The target is cytochrome C biogenesis protein CcdA from Pseudomonadota, possibly a single domain of it.

Target sequence: MKFIVIETTYPNLQQAKNLAEILLKNKFAACVQFQKIESTYVWEGKIENSHEILVSIKTISSFFDEIEKIIKKHHSYETPQIIATVINQGSKDYLEWVEKSLA

Starting nanobody, numbered sequentially along the chain: QVQLQESGGGLVQAGGSLRLSCAASGSISRSNGFGWYRQAPGKEREFVAAINRNGAGNYADSVKGRFTISRDNAKNTVYLQMNSLKPEDTAVYYCAVYRGHPGSVGYWGQGTQVTVSS

Folding the sequences together gives this model.
Amino acid sequence: MKFIVIETTYPNLQQAKNLAEILLKNKFAACVQFQKIESTYVWEGKIENSHEILVSIKTISSFFDEIEKIIKKHHSYETPQIIATVINQGSKDYLEWVEKSLA
Amino acid sequence: QVQLQESGGGLVQAGGSLRLSCAASGSISRSNGFGWYRQAPGKEREFVAAINRNGAGNYADSVKGRFTISRDNAKNTVYLQMNSLKPEDTAVYYCAVYRGHPGSVGYWGQGTQVTVSS
Repeated sequence: MKFIVIETTYPNLQQAKNLAEILLKNKFAACVQFQKIESTYVWEGKIENSHEILVSIKTISSFFDEIEKIIKKHHSYETPQIIATVINQGSKDYLEWVEKSLA
Repeated sequence: QVQLQESGGGLVQAGGSLRLSCAASGSISRSNGFGWYRQAPGKEREFVAAINRNGAGNYADSVKGRFTISRDNAKNTVYLQMNSLKPEDTAVYYCAVYRGHPGSVGYWGQGTQVTVSS
């Protein structure tokens, strides 16, 4: 079992919060955090900028596949960002809380 | 390029219903997600609803249970059924097409006015 952070993005906070509600109700996430970000990328041959909401999901590796399915099922983007970073270390009390918050 | 044309706006009494339509033309895919946004005078444009290629809807809290987004892929048309309308729903409603990957709205429609009288 590994603690992980899963990241995805949404075009606005309301859509990001709707994902968070699903994940929290199913106990697939202990905590979901939001950040306003700027994204830069190539689209139709030009460098584009957009404002998005970065969603950070505190969870465990065994829930990655379920969370990926939920994100893809409800996401407005066809190919949303869905990546995981391993939490190498964390305070014991916090990681215990994360584990106790999950299904 | 993509062109979006909204229709179905108008004046309606509180408690009434309206159905907005958005016809999409140009380089558009069945895989694109669509959205509805609205902007009231003096306020920023806000998210109302979105629908993805699979038909799954996503709604702002203020419209959940009252509004329904749907799509007809054969007609490249997106709909917003608005029930139990309130004066607070008065706004210009904009159709949107999302990009196929990370980003935001790729194209906007011209907007259609919805006015809900009390």

All structures and effects on binding described here were computed, not measured.

## Candidate 1: G103D

The G103D variant, altered in CDR3, was predicted to be a weaker binder than the starting design. Glycine had hydrogen-bonded through its backbone to the target's E52 and Y77. Aspartate kept those bonds and pressed against the target's P11 and E52, which may have brought like charges too close. The nanobody's Y98 also lost its hydrogen bond to the target's Q15.

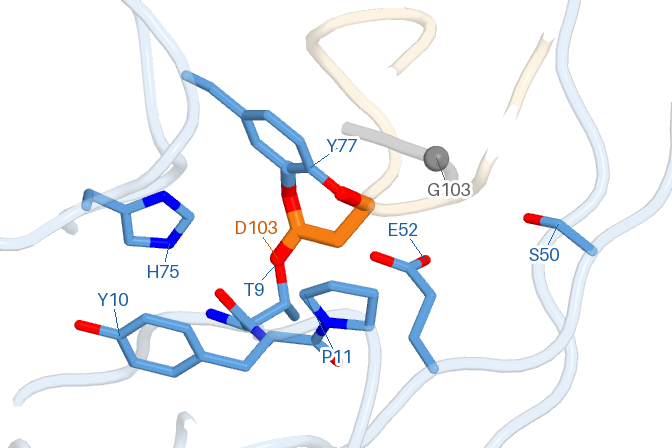
G103D near the target's P11, E52 and Y77, with the old side chain gray, the new one orange and target residues blue. Throughout, dashed lines are the polar contacts of just the one model drawn; the discussion ignores those that don't recur across predictions.

## Candidate 2: R53Q

With R53Q in CDR2, predicted affinity held about steady. Arginine had formed a salt bridge with the target's E78, which the neutral glutamine only grazed. That charge pair apparently added little, and the starting design remained the current lead.

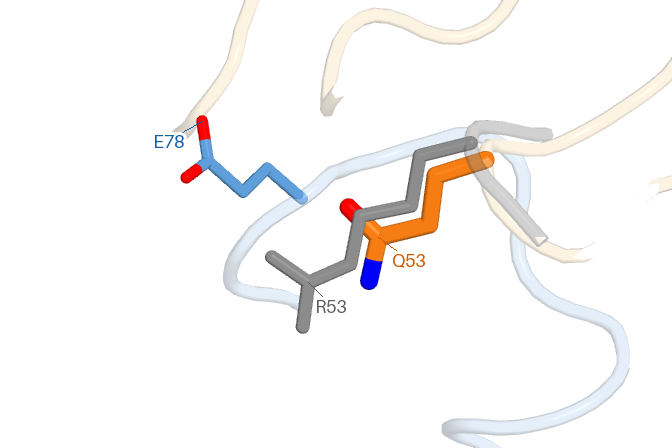
R53Q beside the target's E78.

## Candidate 3: N52H

The N52H variant was predicted to bind far less tightly than the current lead. This CDR2 asparagine had hydrogen-bonded to the target's backbone at K73 and H75. Histidine gave no reliable model of the complex, so its contacts are unknown. Its bulkier ring may not have fitted where the small amide did.

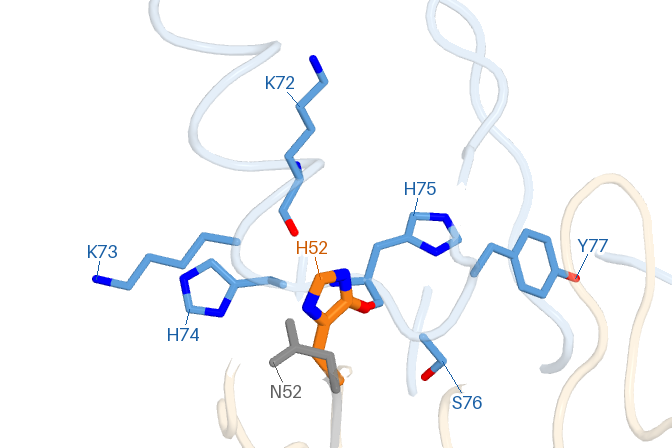
N52H with the target's K73, H74 and H75.

## Candidate 4: G103S and Y107F

Together, the CDR3 swaps G103S and Y107F undermined the modelled interaction. Serine kept glycine's backbone bonds, added hydrogen bonds to the target's T9 and E52, and nestled against Y10 and Y77. Y107 had rested on the target's W43 and hydrogen-bonded to E44, whereas phenylalanine made no lasting contact. Neither swap could be blamed individually, but serine's extra contacts did not rescue the pair.

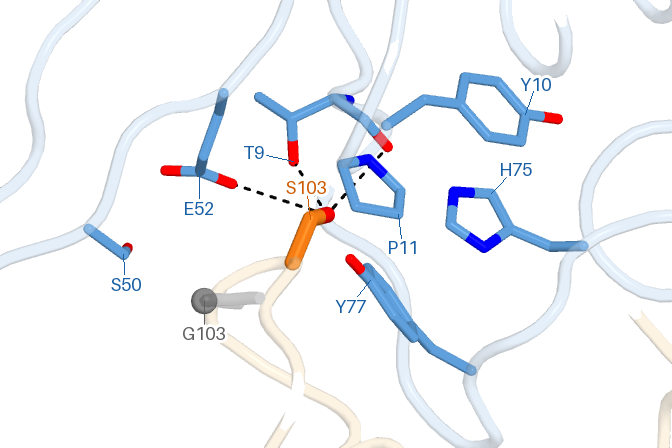
G103S among the target's T9, Y10, E52 and Y77.

## Candidate 5: N54Y and G100R

Combining N54Y in CDR2 with G100R in CDR3 gave a stronger predicted binder. Tyrosine, like the asparagine before it, only brushed the target's K72 and K73. Arginine preserved glycine's backbone hydrogen bonds with the target's E78 and T79, while its side chain lay against E78 and formed a salt bridge with it.

That charge pairing was a plausible source of the gain, though the swaps were not tested separately. Both were carried forward in the new current lead.

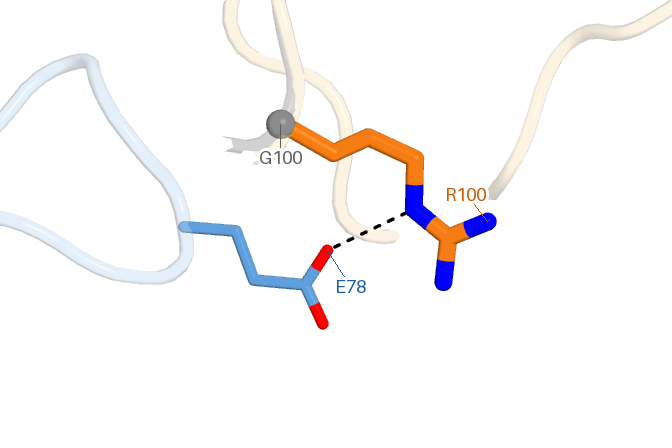
G100R beside the target's E78.

## Candidate 6: Y107S

Y107S left predicted affinity essentially unchanged and was not kept. Serine gave up the tyrosine's packing on the target's W43 and its hydrogen bond to E44, with no steady contact in their place. Those interactions looked useful but seemed dispensable in this design.

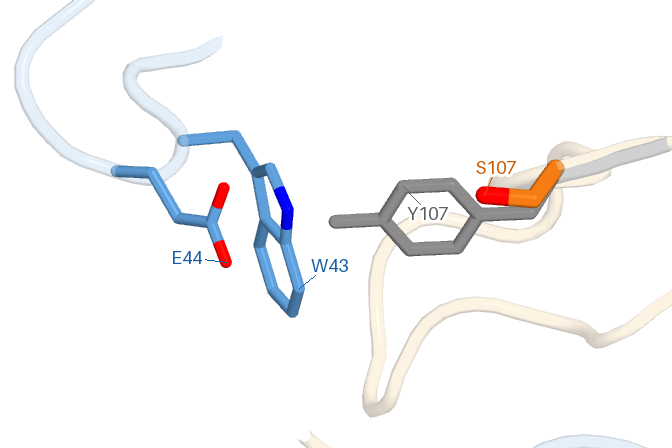
Y107S near the target's W43 and E44.

## Candidate 7: N58S

The N58S variant was expected to bind less tightly than the current lead. This CDR2 asparagine had lain against Q15 and N18 on a target helix, hydrogen-bonding to N18. Serine hardly reached either, suggesting that it was too short for the job.

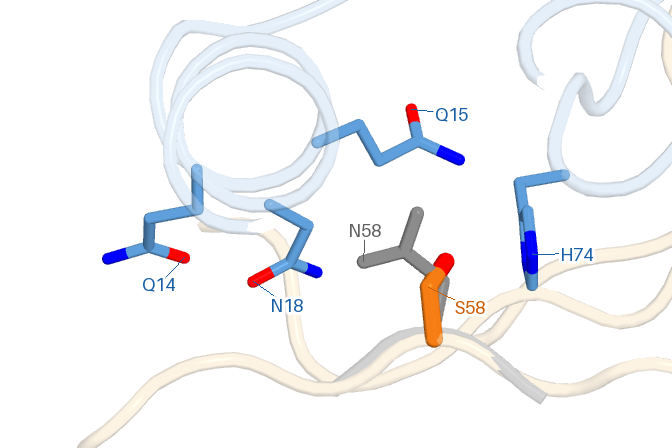
N58S facing the target's Q15 and N18.

## Candidate 8: Y98M

Y98M severely undermined the predicted interaction. The CDR3 tyrosine had packed against the target's P11, S76 and Y77 and hydrogen-bonded to Q15. With methionine, the nanobody could not be placed with confidence. A flexible chain was presumably a poor substitute for a flat ring with a polar tip.

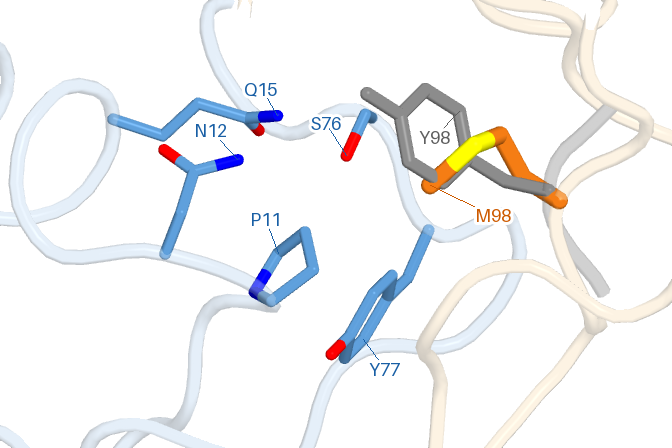
Y98M with the target's P11, Q15, S76 and Y77.

## Candidate 9: Y98L

The Y98L variant was predicted to be a much weaker binder than the current lead. It too yielded no dependable binding position. Leucine is hydrophobic, but it has neither tyrosine's flat face nor a group that could bond to the target's Q15, so greasiness alone appeared insufficient.

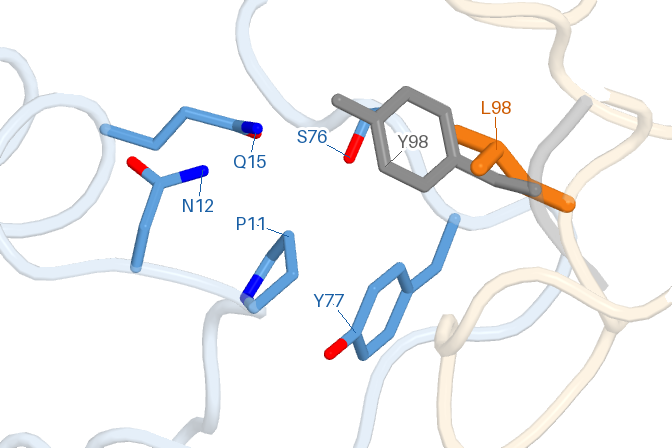
Y98L with the target's P11, Q15, S76 and Y77.

## Candidate 10: N58T

As a result of N58T, computed affinity decreased. Threonine still packed on the target's Q15 and N18 but lacked asparagine's hydrogen bond to N18. Nearby, the nanobody's Y59 lost its bond to the target's N18, and its D61 lost those to Q14. As with serine, a shorter side chain seemed to support this patch less well.

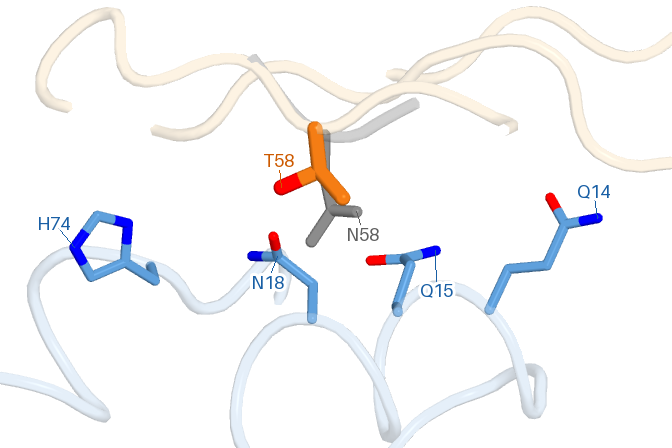
N58T facing the target's Q14, Q15 and N18.

## Candidate 11: Y98F

In the prediction, the Y98F variant bound less tightly than the current lead. Phenylalanine stayed against the target's P11 and S76 but lost the packing on Y77 and the hydrogen bond to Q15. The penalty was milder than for methionine or leucine, suggesting that the ring secured the fit and the hydroxyl improved it.

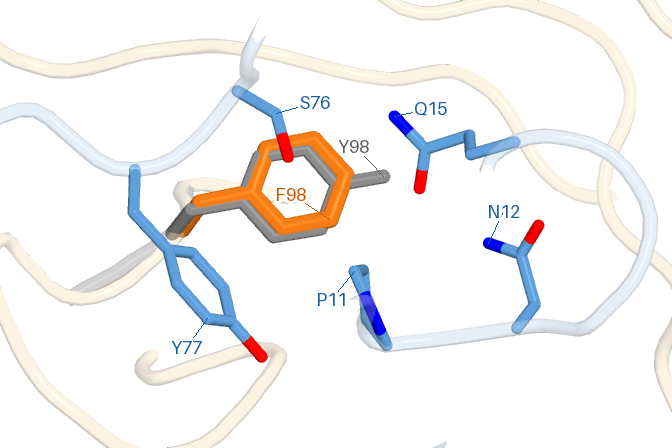
Y98F with the target's P11, Q15, S76 and Y77.

## Candidate 12: R99F

Due to R99F in CDR3, the modelled interaction was weakened. Arginine had stretched across the target's Y41, W43 and E48, hydrogen-bonding to Y41 and forming a salt bridge with E48. Phenylalanine merely skimmed the target's W43 and Y77. Although partly aromatic, this surface seemed to prefer a long side chain with a positive tip.

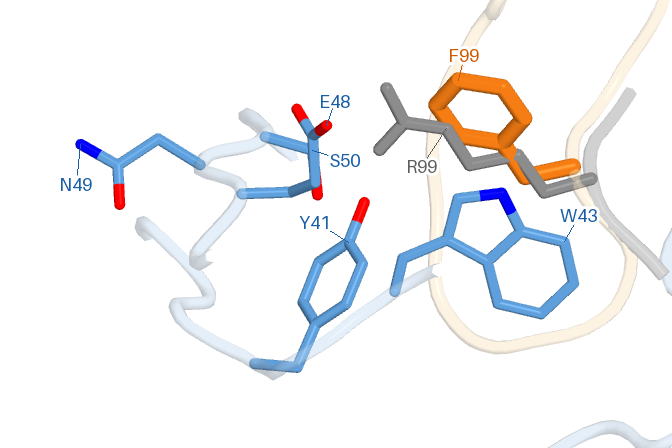
R99F near the target's Y41, W43 and E48.

## Candidate 13: R100V

The R100V variant was a weaker predicted binder than the current lead. Valine retained the backbone bonds with the target's E78 and T79 and packed on W43 and E78, but could not form arginine's salt bridge. This supported a role for arginine here, without settling how much N54Y had contributed earlier.

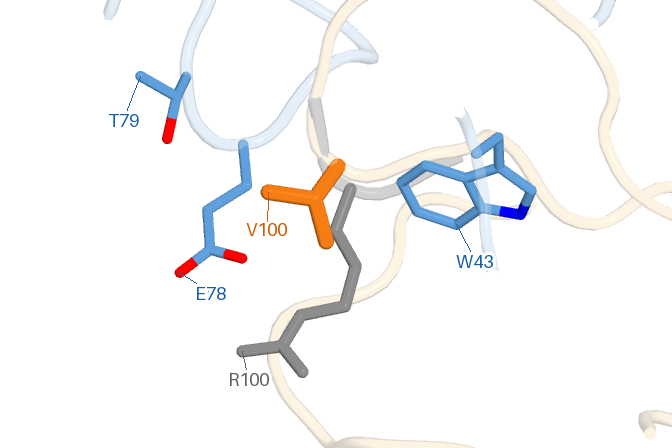
R100V with the target's W43, E78 and T79.

## Candidate 14: Y98A

Predicted affinity fell sharply with Y98A. Alanine removed both the ring that had met the target's P11, S76 and Y77 and the hydroxyl that had reached Q15. No trustworthy complex emerged, as with the other non-aromatic replacements.

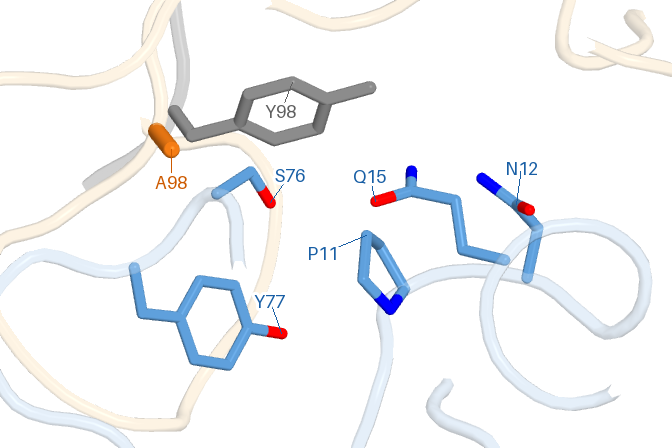
Y98A with the target's P11, Q15, S76 and Y77.

## Candidate 15: G103Q

The G103Q variant was modelled as binding less tightly than the current lead. Glutamine leaned on the target's Y77, but glycine's backbone hydrogen bond to that residue disappeared. The nanobody's R99 also lost its packing on the target's Y41 and E48. Taken with the aspartate and serine candidates, this hinted that the loop sat best without a side chain here.

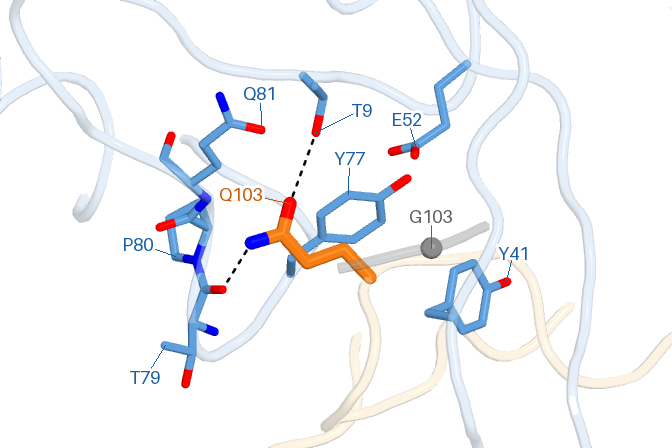
G103Q near the target's Y41, E52 and Y77.

## Candidate 16: A56V

A56V in CDR2 reinforced the predicted interaction and joined the current lead. Alanine and valine alike made only glancing contact with the target's K73 and H74. Elsewhere, the nanobody's S104 gained packing on the target's P11, while its R100 lost the salt bridge to the target's E78. These contacts did not clearly explain the gain.

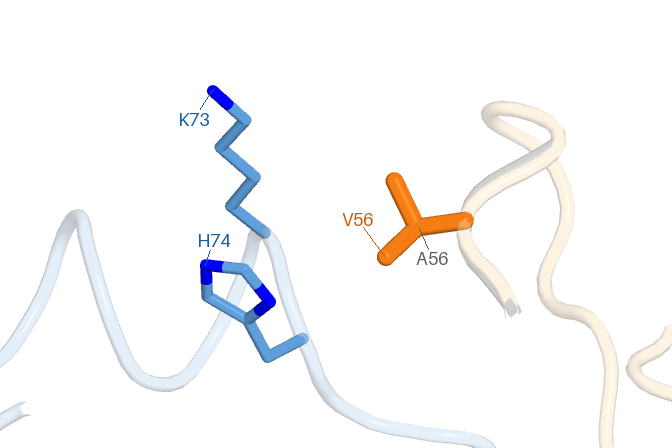
A56V beside the target's K73 and H74.

## Candidate 17: P102M

The P102M variant, altered in CDR3, was predicted to be a far stronger binder than the current lead, and replaced it. Proline had scarcely met the target's Y41 and T79, whereas methionine settled against Y41. The nanobody's R99 and the backbone of its G103 gained hydrogen bonds to the target's S50, and R100 recovered its salt bridge.

Methionine's reach suits an aromatic surface, and removing the rigid proline may have let the loop seat better. The gain came even though the nanobody's N58, Y59 and K64 lost their hydrogen bonds to the target's N18.

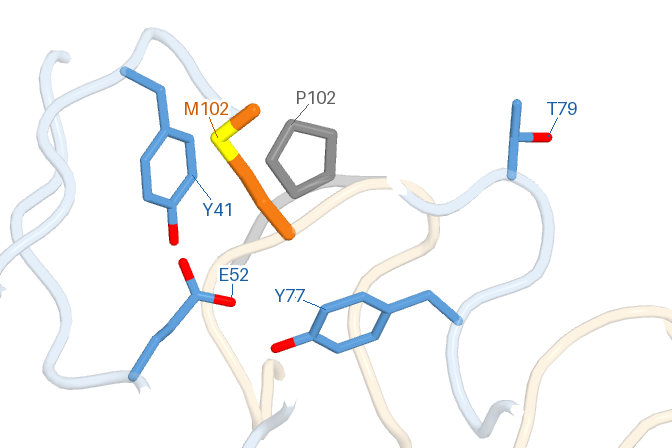
P102M near the target's Y41 and T79.

## What this target wants

The best design carried N54Y, A56V, G100R and P102M. It was predicted to bind far better than the starting nanobody, with a confidently modelled interface.

Final sequence: QVQLQESGGGLVQAGGSLRLSCAASGSISRSNGFGWYRQAPGKEREFVAAINRYGVGNYADSVKGRFTISRDNAKNTVYLQMNSLKPEDTAVYYCAVYRRHMGSVGYWGQGTQVTVSS

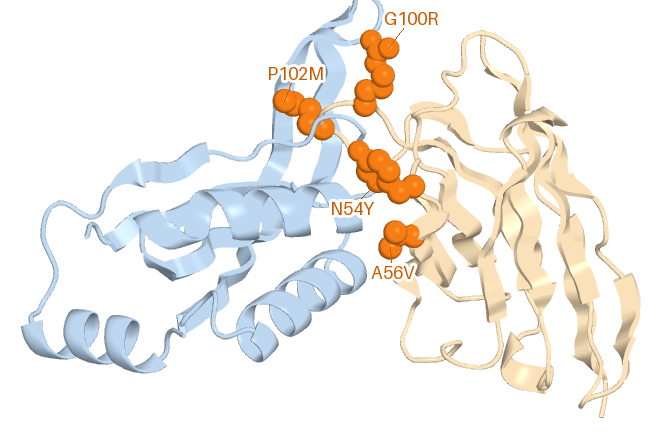
The final complex, with the target pale blue, the nanobody pale orange and side chains that differ from the start as orange spheres.

The predictions favor an interface built largely on CDR3. Nanobody position 98 wants tyrosine, with its ring against the target's P11, S76 and Y77 and its hydroxyl reaching Q15. Arginines suit positions 99 and 100, where they pair with the target's E48 and E78. Methionine at 102 covers the target's Y41, and glycine at 103 lets the backbone bond to the target's S50, E52 and Y77.

In CDR2, the predictions favor asparagine at 52 for bonding to the target's backbone, and at 58 for reaching its Q15 and N18. The nanobody's Y54 and V56 both ended up packed on the target's K73, though the value of tyrosine alone is unknown. Positions 53 and 107 each tolerated a swap that gave up their contacts.

The changes to avoid, by these predictions, are above all a non-aromatic residue at 98 or histidine at 52. Shortening the side chain at 58, trading arginine at 99 or 100 for a hydrophobic residue, and adding a side chain at 103 were also disfavored.